Design review: a two-helix minibinder against a DUF4259 domain-containing protein from Bacillales

The target is a DUF4259 domain-containing protein from Bacillales; the sequence shown may be one domain of it.

Target sequence: MGAWGIKAMESDEGLDLLGVIKELLPCETVDLSELMAKLRADDFLYDETVLGLAELYLEFQENGGWDYDYEEEERSLKQVRAFTADRAALEALLQHLKDIWNDIEEGSGERDLVELWQESSSWDEWRAHVQQLMEKLDARLVQER

Starting binder: SKKIERRVKKFQRWLNFRVKLLSRRIEAAGGDKEKIEKLIEDFIEDNAKLIAKFIARIMKMLQ

Predicted structure:
């Protein structure tokens, strides 16, 4: 795992996730359900990339866009003007985060992601980050009632 | 061990995805030789580093 911070988007998997989103350009709207389906078809929808999706979705809602300027390219993430999600997609994303959290709480050792962070000096910070993502997603689901 | 097997399988899935991504990017380059050469060169360099890091982690687990 090539990571330079506790966020999923601070990792090599996070960079690859941006690459998948760039394949949707020049479409200016990213839809969460469609993106998850695309990642699933690529066999690239798992713990690390689910955390990345949560981060990307929430960052877009909070800031109106992303500031991931890793390379000069023809296809810029700044072309994305909306990141939409229906309730079912948000619930699926939140449920996956809850499944990760259950492994954190139970200490089962079944998820490589959890085990790797548990072995690191950043375990407490990473746990808090996962919890924050869950809380933000839950709050958005309550607001969209 | 089951832990090592699980990590190897997950890494294989990620590499398979990266090959799929490269294939689509080459197709999108539309025969632009310079773009295709750069895509392949970057792919080789990036994945050599990624594989070396992964192998180092596996070797450490075997200690």
């Amino acid at each position: 795992m090539g990571a330079w911070g506790i966020k999923a988007m601070e990792s090599d998997e996070g960079l690859d996730l941006l690459g998948v989103i760039k394949e949707l350009l020049p479409c200016e709207t990213v839809d969460l359900s469609e993106l998850m389906a695309k990642l699933r078809a690529d066999d690239f929808l798992y713990d690390e990339t689910v955390l990345g999706l949560a981060e990307l979705y929430l960052e877009f809602q909070e800031n109106g866009g992303w500031d991931y300027d890793y390379e000069e390219e023809e296809r810029s993430l700044k072309q994305v003007r909306a990141f939409t999600a229906d309730r079912a997609a948000l619930e699926a994303l939140l449920q996956h985060l809850k499944d990760i959290w259950n492994d954190i709480e139970e200490g089962s050792g079944e998820r490589d992601l959890v085990e790797l962070w548990q072995e690191s000096s950043s375990w407490d910070e990473w746990r808090a980050h996962v919890q924050q993502l869950m809380e933000k997603l839950d709050a958005r689901l309550v607001q969209e009632r | 061990s089951k832990k090592i097997e699980r990590r190897v399988k997950k890494f294989q899935r990620w590499l398979n995805f990266r090959v799929k991504l490269l294939s689509r990017r080459i197709e999108a380059a539309g025969g632009d030789k310079e773009k295709i050469e750069k895509l392949i060169e970057d792919f080789i360099e990036d994945n050599a580093k990624l594989i070396a890091k992964f192998i180092a982690r596996i070797m450490k687990m075997l200690q």

Every structure and every outcome below is computed, a model's estimate of binding and not a laboratory measurement.

Trial 1. When K3E and K20Y were modeled together, the complex with the target was strongly destabilized relative to the template, meaning the best design so far. Both residues sit on the binder's helix 1. In the template, K3 lies against the target's E115 and forms a salt bridge with it, while K20 only grazes the target's A41, D42 and D43. The model finds no reliable placement for the variant, so its new contacts can't be read. A likely factor is that K3E sets an acid opposite an acid, though the pair was tested together. The template stays as it was.

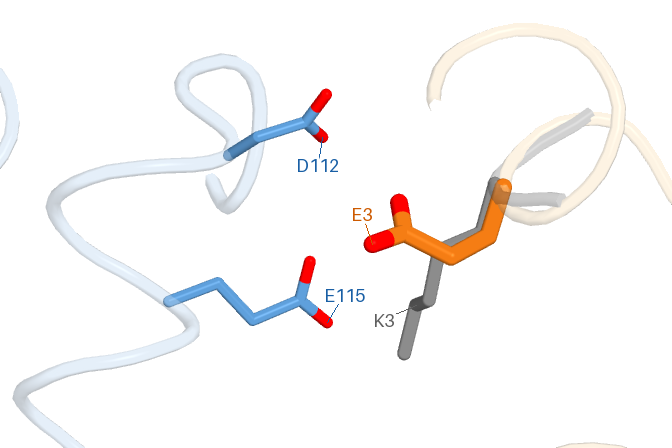
K3E on the binder, laid onto the earlier design's pose, with the old side chain in gray, the new one in orange and the target's D112 and E115 in blue. Each close-up shows one of several predicted models, with close polar atoms joined by dashes; the discussion ignores those that don't recur across predictions.

Trial 2. As long as R7Q and F17W are included, the binder is predicted to underperform the template by a wide margin. On helix 1, R7 rests on the target's D112 and pairs with E115, and F17 packs among D16, V20, D42 and F44. The variant has no trustworthy pose. Glutamine gives up the positive charge that faced those acids, and tryptophan is bulkier than phenylalanine; either change could plausibly hurt, and the trial can't separate them. Neither is carried forward.

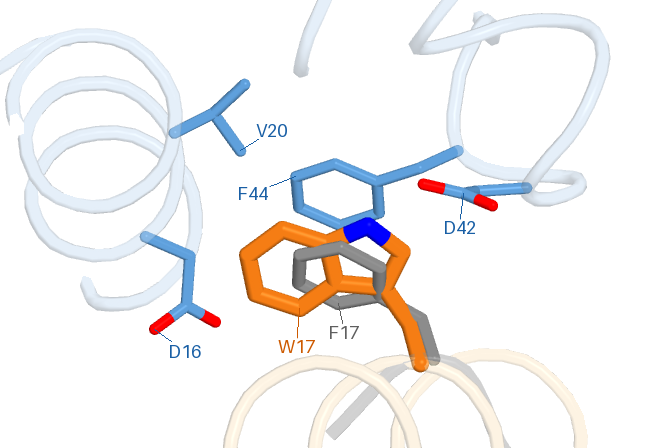
F17W on the binder, with the target's D16, V20, D42 and F44.

Trial 3. What R24K and L50V do to binding, by the model's estimate, is weaken it severely. R24, on helix 1, forms salt bridges with the target's E23 and D42 despite lying near the target's K38, which carries the same charge. L50, on helix 2, makes only slight contact with the target's D12. R24K keeps the positive charge and L50V keeps a greasy side chain, so simple charge or polarity doesn't account for the size of the loss. With no dependable pose to inspect, the cause stays open. The template is unchanged.

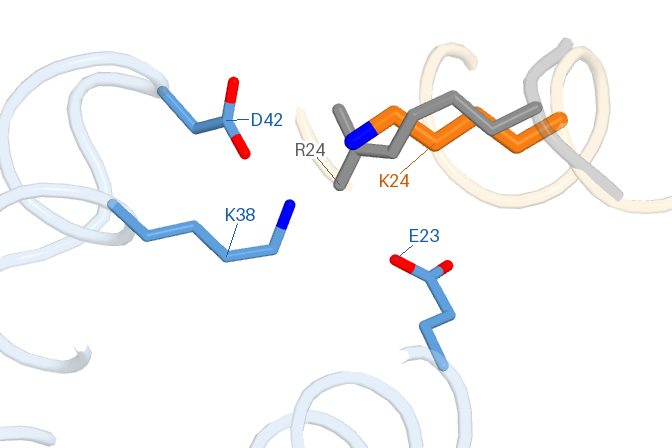
R24K on the binder, with the target's E23, K38 and D42.

Trial 4. Variant W14H with K49R on the binder; predicted affinity increased relative to the template. W14, on helix 1, packs on the target's D12, E13 and F44 and hydrogen-bonds to D16. H14 keeps all of these contacts. K49, on helix 2, has no steady contact with the target, and neither does R49. Nearby, the binder's K10 now also packs on the target's E48 and D112, and R13 packs on Y46. One inference is that histidine suits this spot because it is smaller than tryptophan yet still aromatic and able to hydrogen-bond, but the gain belongs to the pair. Both replacements enter the template.

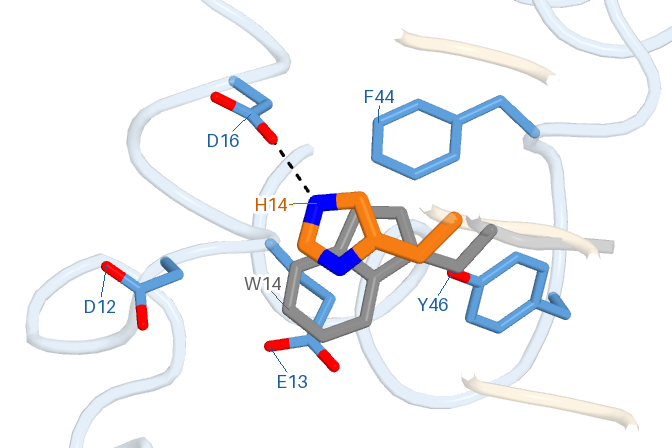
W14H on the binder, with the target's D12, E13, D16, F44 and Y46.

Trial 5. When K10E, R13P, F17H and L50I were modeled together, the complex with the target was strongly destabilized. On helix 1, K10 forms salt bridges with the target's E48 and D112, R13 pairs with D43, and F17 packs on D16, V20, D42 and F44. On helix 2, L50 packs on D12. No confident arrangement emerges for the variant. K10E reverses a charge that faces acids, and proline tends to disrupt a helix, so there are several plausible causes and no way to rank them here. All four replacements are dropped.

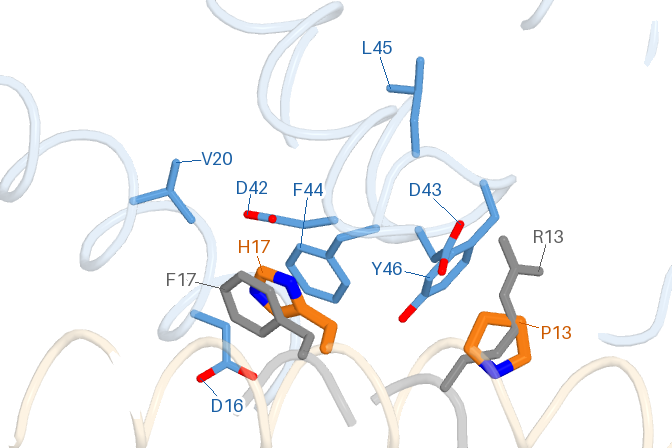
R13P and F17H on the binder, with the target's D16, V20, D42, D43, F44, L45 and Y46.

Trial 6. As long as H14E and K20S are included, the binder is expected to fall far behind the template. H14 packs on the target's D12, E13 and F44 and hydrogen-bonds to D16; K20, also on helix 1, now packs on D42 and hydrogen-bonds to its backbone. The model can't place the variant with confidence. Glutamate brings a negative charge to a patch holding D12, E13 and D16, where repulsion is a reasonable suspicion, while serine is too short to reach as lysine does. The template keeps H14 and K20.

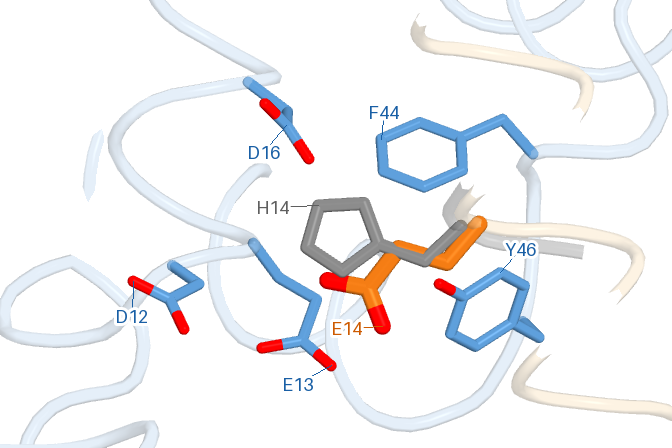
H14E on the binder, with the target's D12, E13, D16, F44 and Y46.

Trial 7. What R7M and K20Y do to binding, as predicted, is weaken it greatly. In the template, R7 packs on the target's D112 and forms a salt bridge with it, and K20 packs on D42 and hydrogen-bonds to its backbone. Both replacements remove a positive charge next to a target acid, which may be why the pair fails, though the variant's pose is too uncertain to show what replaces the lost contacts. The template carries on unaltered.

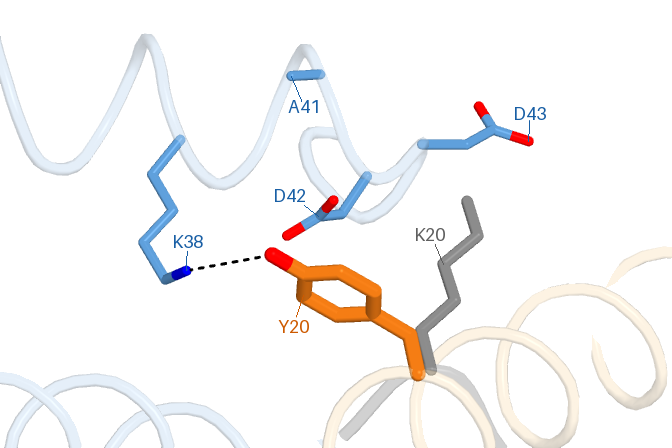
K20Y on the binder, with the target's K38, A41, D42 and D43.

Trial 8. Variant H14F with R24E on the binder; predicted affinity decreased sharply relative to the template. H14 packs on the target's D12, E13 and F44 and hydrogen-bonds to D16, and R24 forms salt bridges with E23 and D42. Phenylalanine keeps an aromatic ring but can't hydrogen-bond through its side chain, and R24E puts a negative charge before two acids. Either could contribute; the variant's placement is unreliable and the two changes came together. Neither is kept.

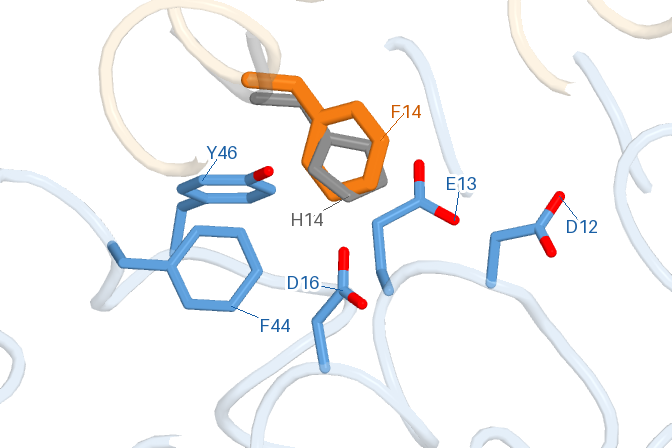
H14F on the binder, laid onto the earlier design's pose, with the target's D12, E13, D16, F44 and Y46.

Trial 9. When K38R and R57Q were modeled together, the complex with the target was stabilized. Both sit on helix 2. The binder's residue 38 has no steady contact with the target before or after. R57 packs on the target's L116, whereas Q57 packs on M1 and hydrogen-bonds to its backbone. Elsewhere, the binder's R6 gains a hydrogen bond to the backbone of E110 and K53 packs on G2, while K3 loses a salt bridge with E119. The new polar contact at M1 may help, since glutamine can hydrogen-bond without carrying a charge. Both replacements join the template.

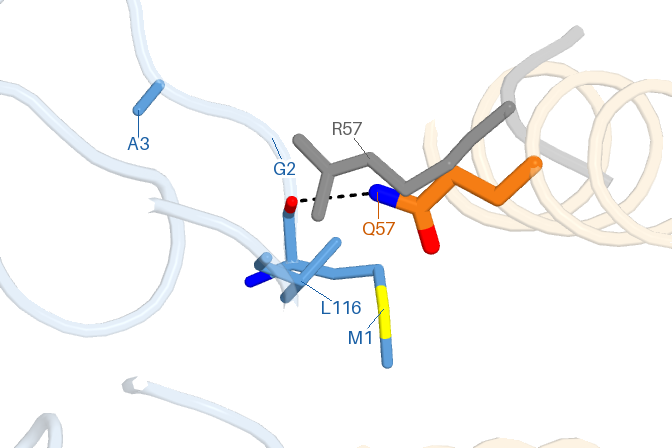
R57Q on the binder, with the target's M1, G2, A3 and L116.

Trial 10. As long as R18V and R24E are included, the binder is predicted to trail the template badly. Both residues are on helix 1: R18 forms a salt bridge with the target's D16, and R24 pairs with E23 and D42. Valine can't make a salt bridge, and glutamate would face acids with like charge, so lost attraction is a sensible reading, even without a confident pose to confirm it. The template retains both arginines.

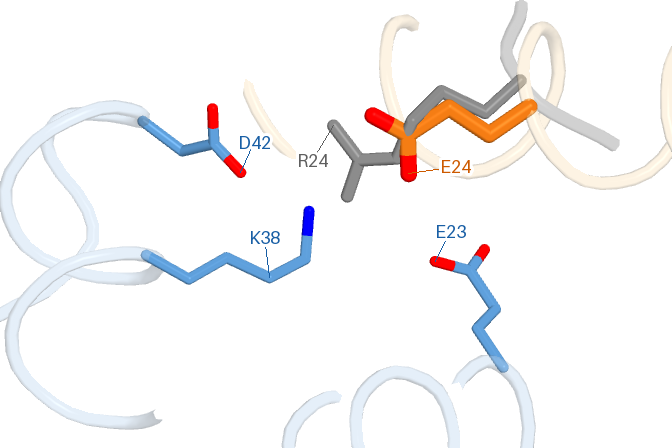
R24E on the binder, with the target's E23, K38 and D42.

Trial 11. What H14N and R25A do to binding, in the model's view, is weaken it a great deal. This time the pose is readable. H14's packing on the target's D12, E13 and F44 and its bond to D16 give way to hydrogen bonds from N14 to E13 and Y46. R25, which only brushed G19, becomes an alanine with no steady contact. R7 loses D112, while R6 picks it up and K3 regains E119. Asparagine is polar but not aromatic, which may explain the lost packing. Neither replacement is adopted.

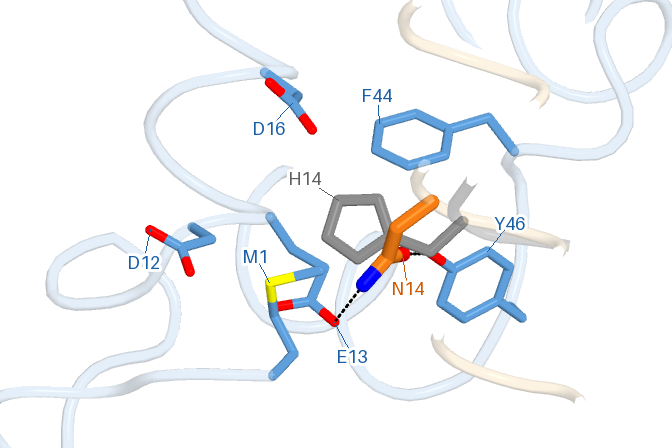
H14N on the binder, with the target's M1, D12, E13, D16, F44 and Y46.

Trial 12. Variant R6M with F17S on the binder; predicted affinity decreased heavily relative to the template. R6, on helix 1, hydrogen-bonds to the backbone of the target's G109 and E110 and forms a salt bridge with E115; M6 only packs on E115 and L116. F17's packing on D16, V20, D42 and F44 shrinks to F44 alone with S17. The whole binder also shifts, and R7 leaves D112 for M1. Serine is small and polar, a poor filler for a spot that held a large aromatic ring, but R6M may share the blame. The template stands.

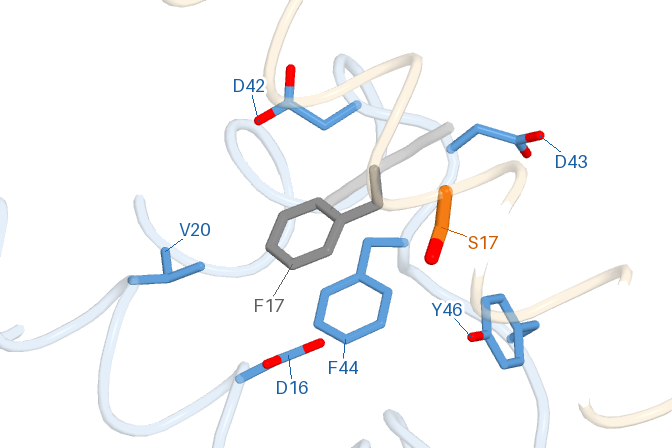
F17S on the binder, with the target's D16, V20, D42, D43, F44 and Y46.

Trial 13. When L21M, A28E, D42K and L50I were modeled together, the complex with the target was stabilized. On helix 1, L21 packs on the target's E23, while M21 packs on D16 and G19; A28 touches nothing steadily, while E28 forms a salt bridge with R75. On helix 2, the binder's own residue 42 stays clear of the target, and I50 packs on D12 as L50 did. R25 gains a salt bridge with E23, and R49 gains one with D12. E28's pairing of opposite charges is an appealing explanation, but the four were not separated. All four enter the template.

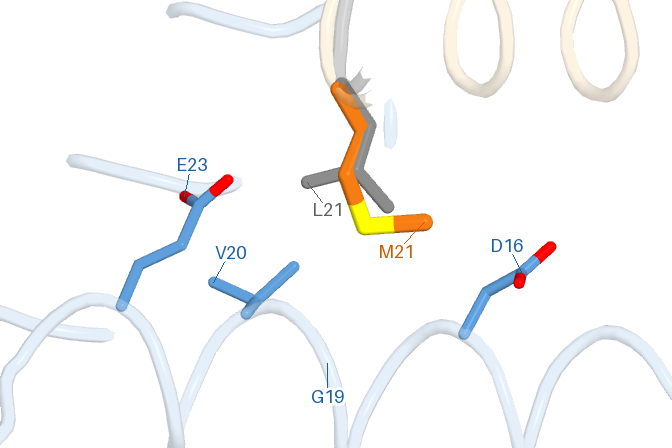
L21M on the binder, with the target's D16, G19, V20 and E23.

Trial 14. As long as K3N, R7T, K20P and K53R are included, the binder is forecast to do far worse than the template. On helix 1, N3 hydrogen-bonds to the target's E115 but loses K3's salt bridge, T7 merely grazes D112 where R7 packed and paired, and P20 loses K20's hydrogen bond to the backbone of D42. On helix 2, R53 gains packing on G2, W4 and D12 and a salt bridge with D12. Those gains evidently don't offset the rest; three lost positive charges on helix 1 are a plausible reason. None of the four is retained.

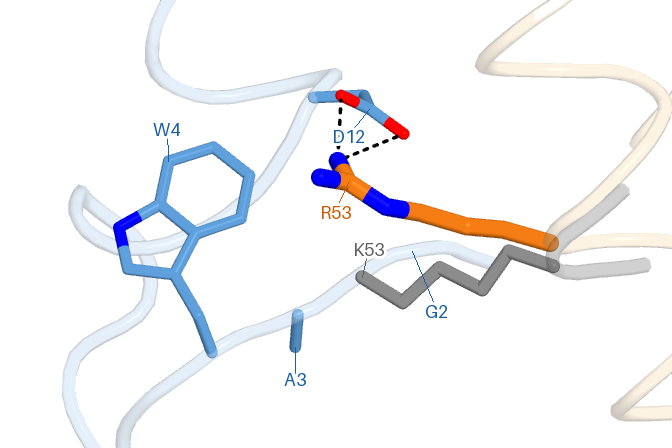
K53R on the binder, with the target's G2, A3, W4 and D12.

Trial 15. What R7K and R13E do to binding, according to the prediction, is weaken it severely. R7 packs on the target's D112 and L116 and forms a salt bridge with D112; K7 keeps the charge but only skims D112 and E115. R13's salt bridge with D43 and packing on Y46 fade to slight contact with E13, whose negative charge is ill matched to D43. R6 also loses its hydrogen bond to the backbone of G109. The two effects can't be divided. The template keeps both arginines.

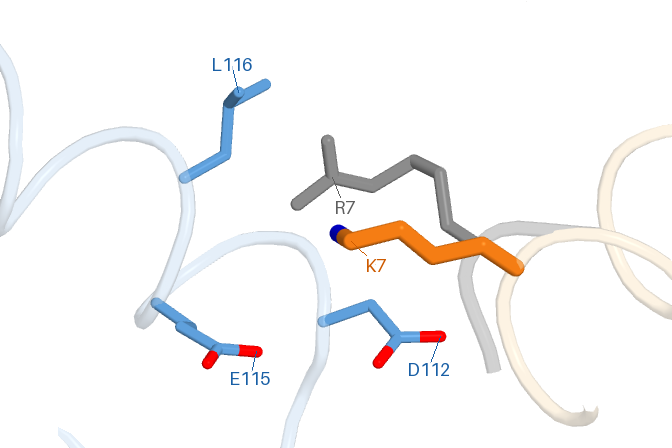
R7K on the binder, with the target's D112, E115 and L116.

Trial 16. Variant E28Q with Q57R on the binder; predicted affinity decreased relative to the template, a plain loss but not a drastic one. E28's salt bridge with the target's R75 dwindles to a light touch with the uncharged Q28. On helix 2, Q57 barely reaches L116, while R57 packs on it. R25 loses its salt bridge with E23. Losing the charge at position 28 offers a reason, though Q57R could also matter. Neither is carried forward, so the best design overall is the one formed in trial 13, predicted to bind far better than the starting binder.

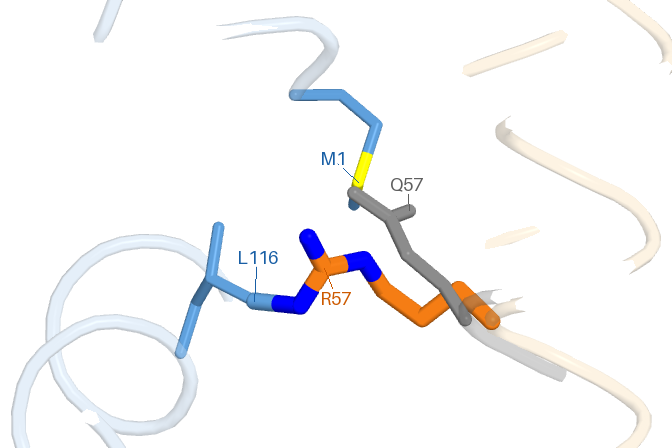
Q57R on the binder, with the target's M1 and L116.

Final binder: SKKIERRVKKFQRHLNFRVKMLSRRIEEAGGDKEKIERLIEKFIEDNARIIAKFIAQIMKMLQ

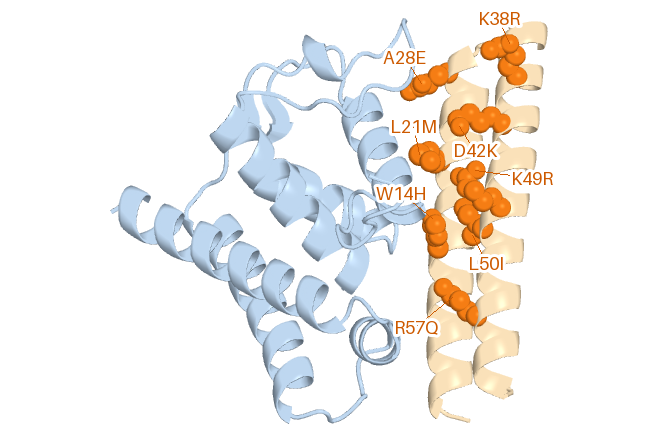
The whole final complex, with the target in pale blue, the binder in pale orange and the side chains that differ from the starting design as orange spheres.

What this target wants from a binder, as far as the predictions go, is a positively charged helix 1 laid along its acidic surface. They favor lysine at 3, 10 and 20 and arginine at 6, 7, 13, 18 and 24, facing target acids that include D16, E23, D42, D43, E48, D112 and E115. Charge alone may not be enough: R7K and R24K each appeared in a failed pair, so arginine is the safer choice there.

Two positions call for aromatic side chains. Position 17 favors phenylalanine against V20 and F44; tryptophan, histidine and serine all appeared in losing combinations. Position 14 favors histidine, which joins a ring to hydrogen-bonding ability; phenylalanine, asparagine and glutamate all came with large losses.

Glutamate at 28 is the useful exception to the positive pattern, because it faces the target's R75. On helix 2, glutamine at 57 looks preferable to arginine, and isoleucine at 50 is acceptable in the final setting. Methionine at 21 also belongs to the best design, but its own share is unknown.

The predictions advise against acids facing the target's acids, proline within helix 1, and small or uncharged substitutes for its contacting arginines and lysines. Since every trial combined replacements, these remain well-supported leanings at best, and testing single replacements would sharpen them.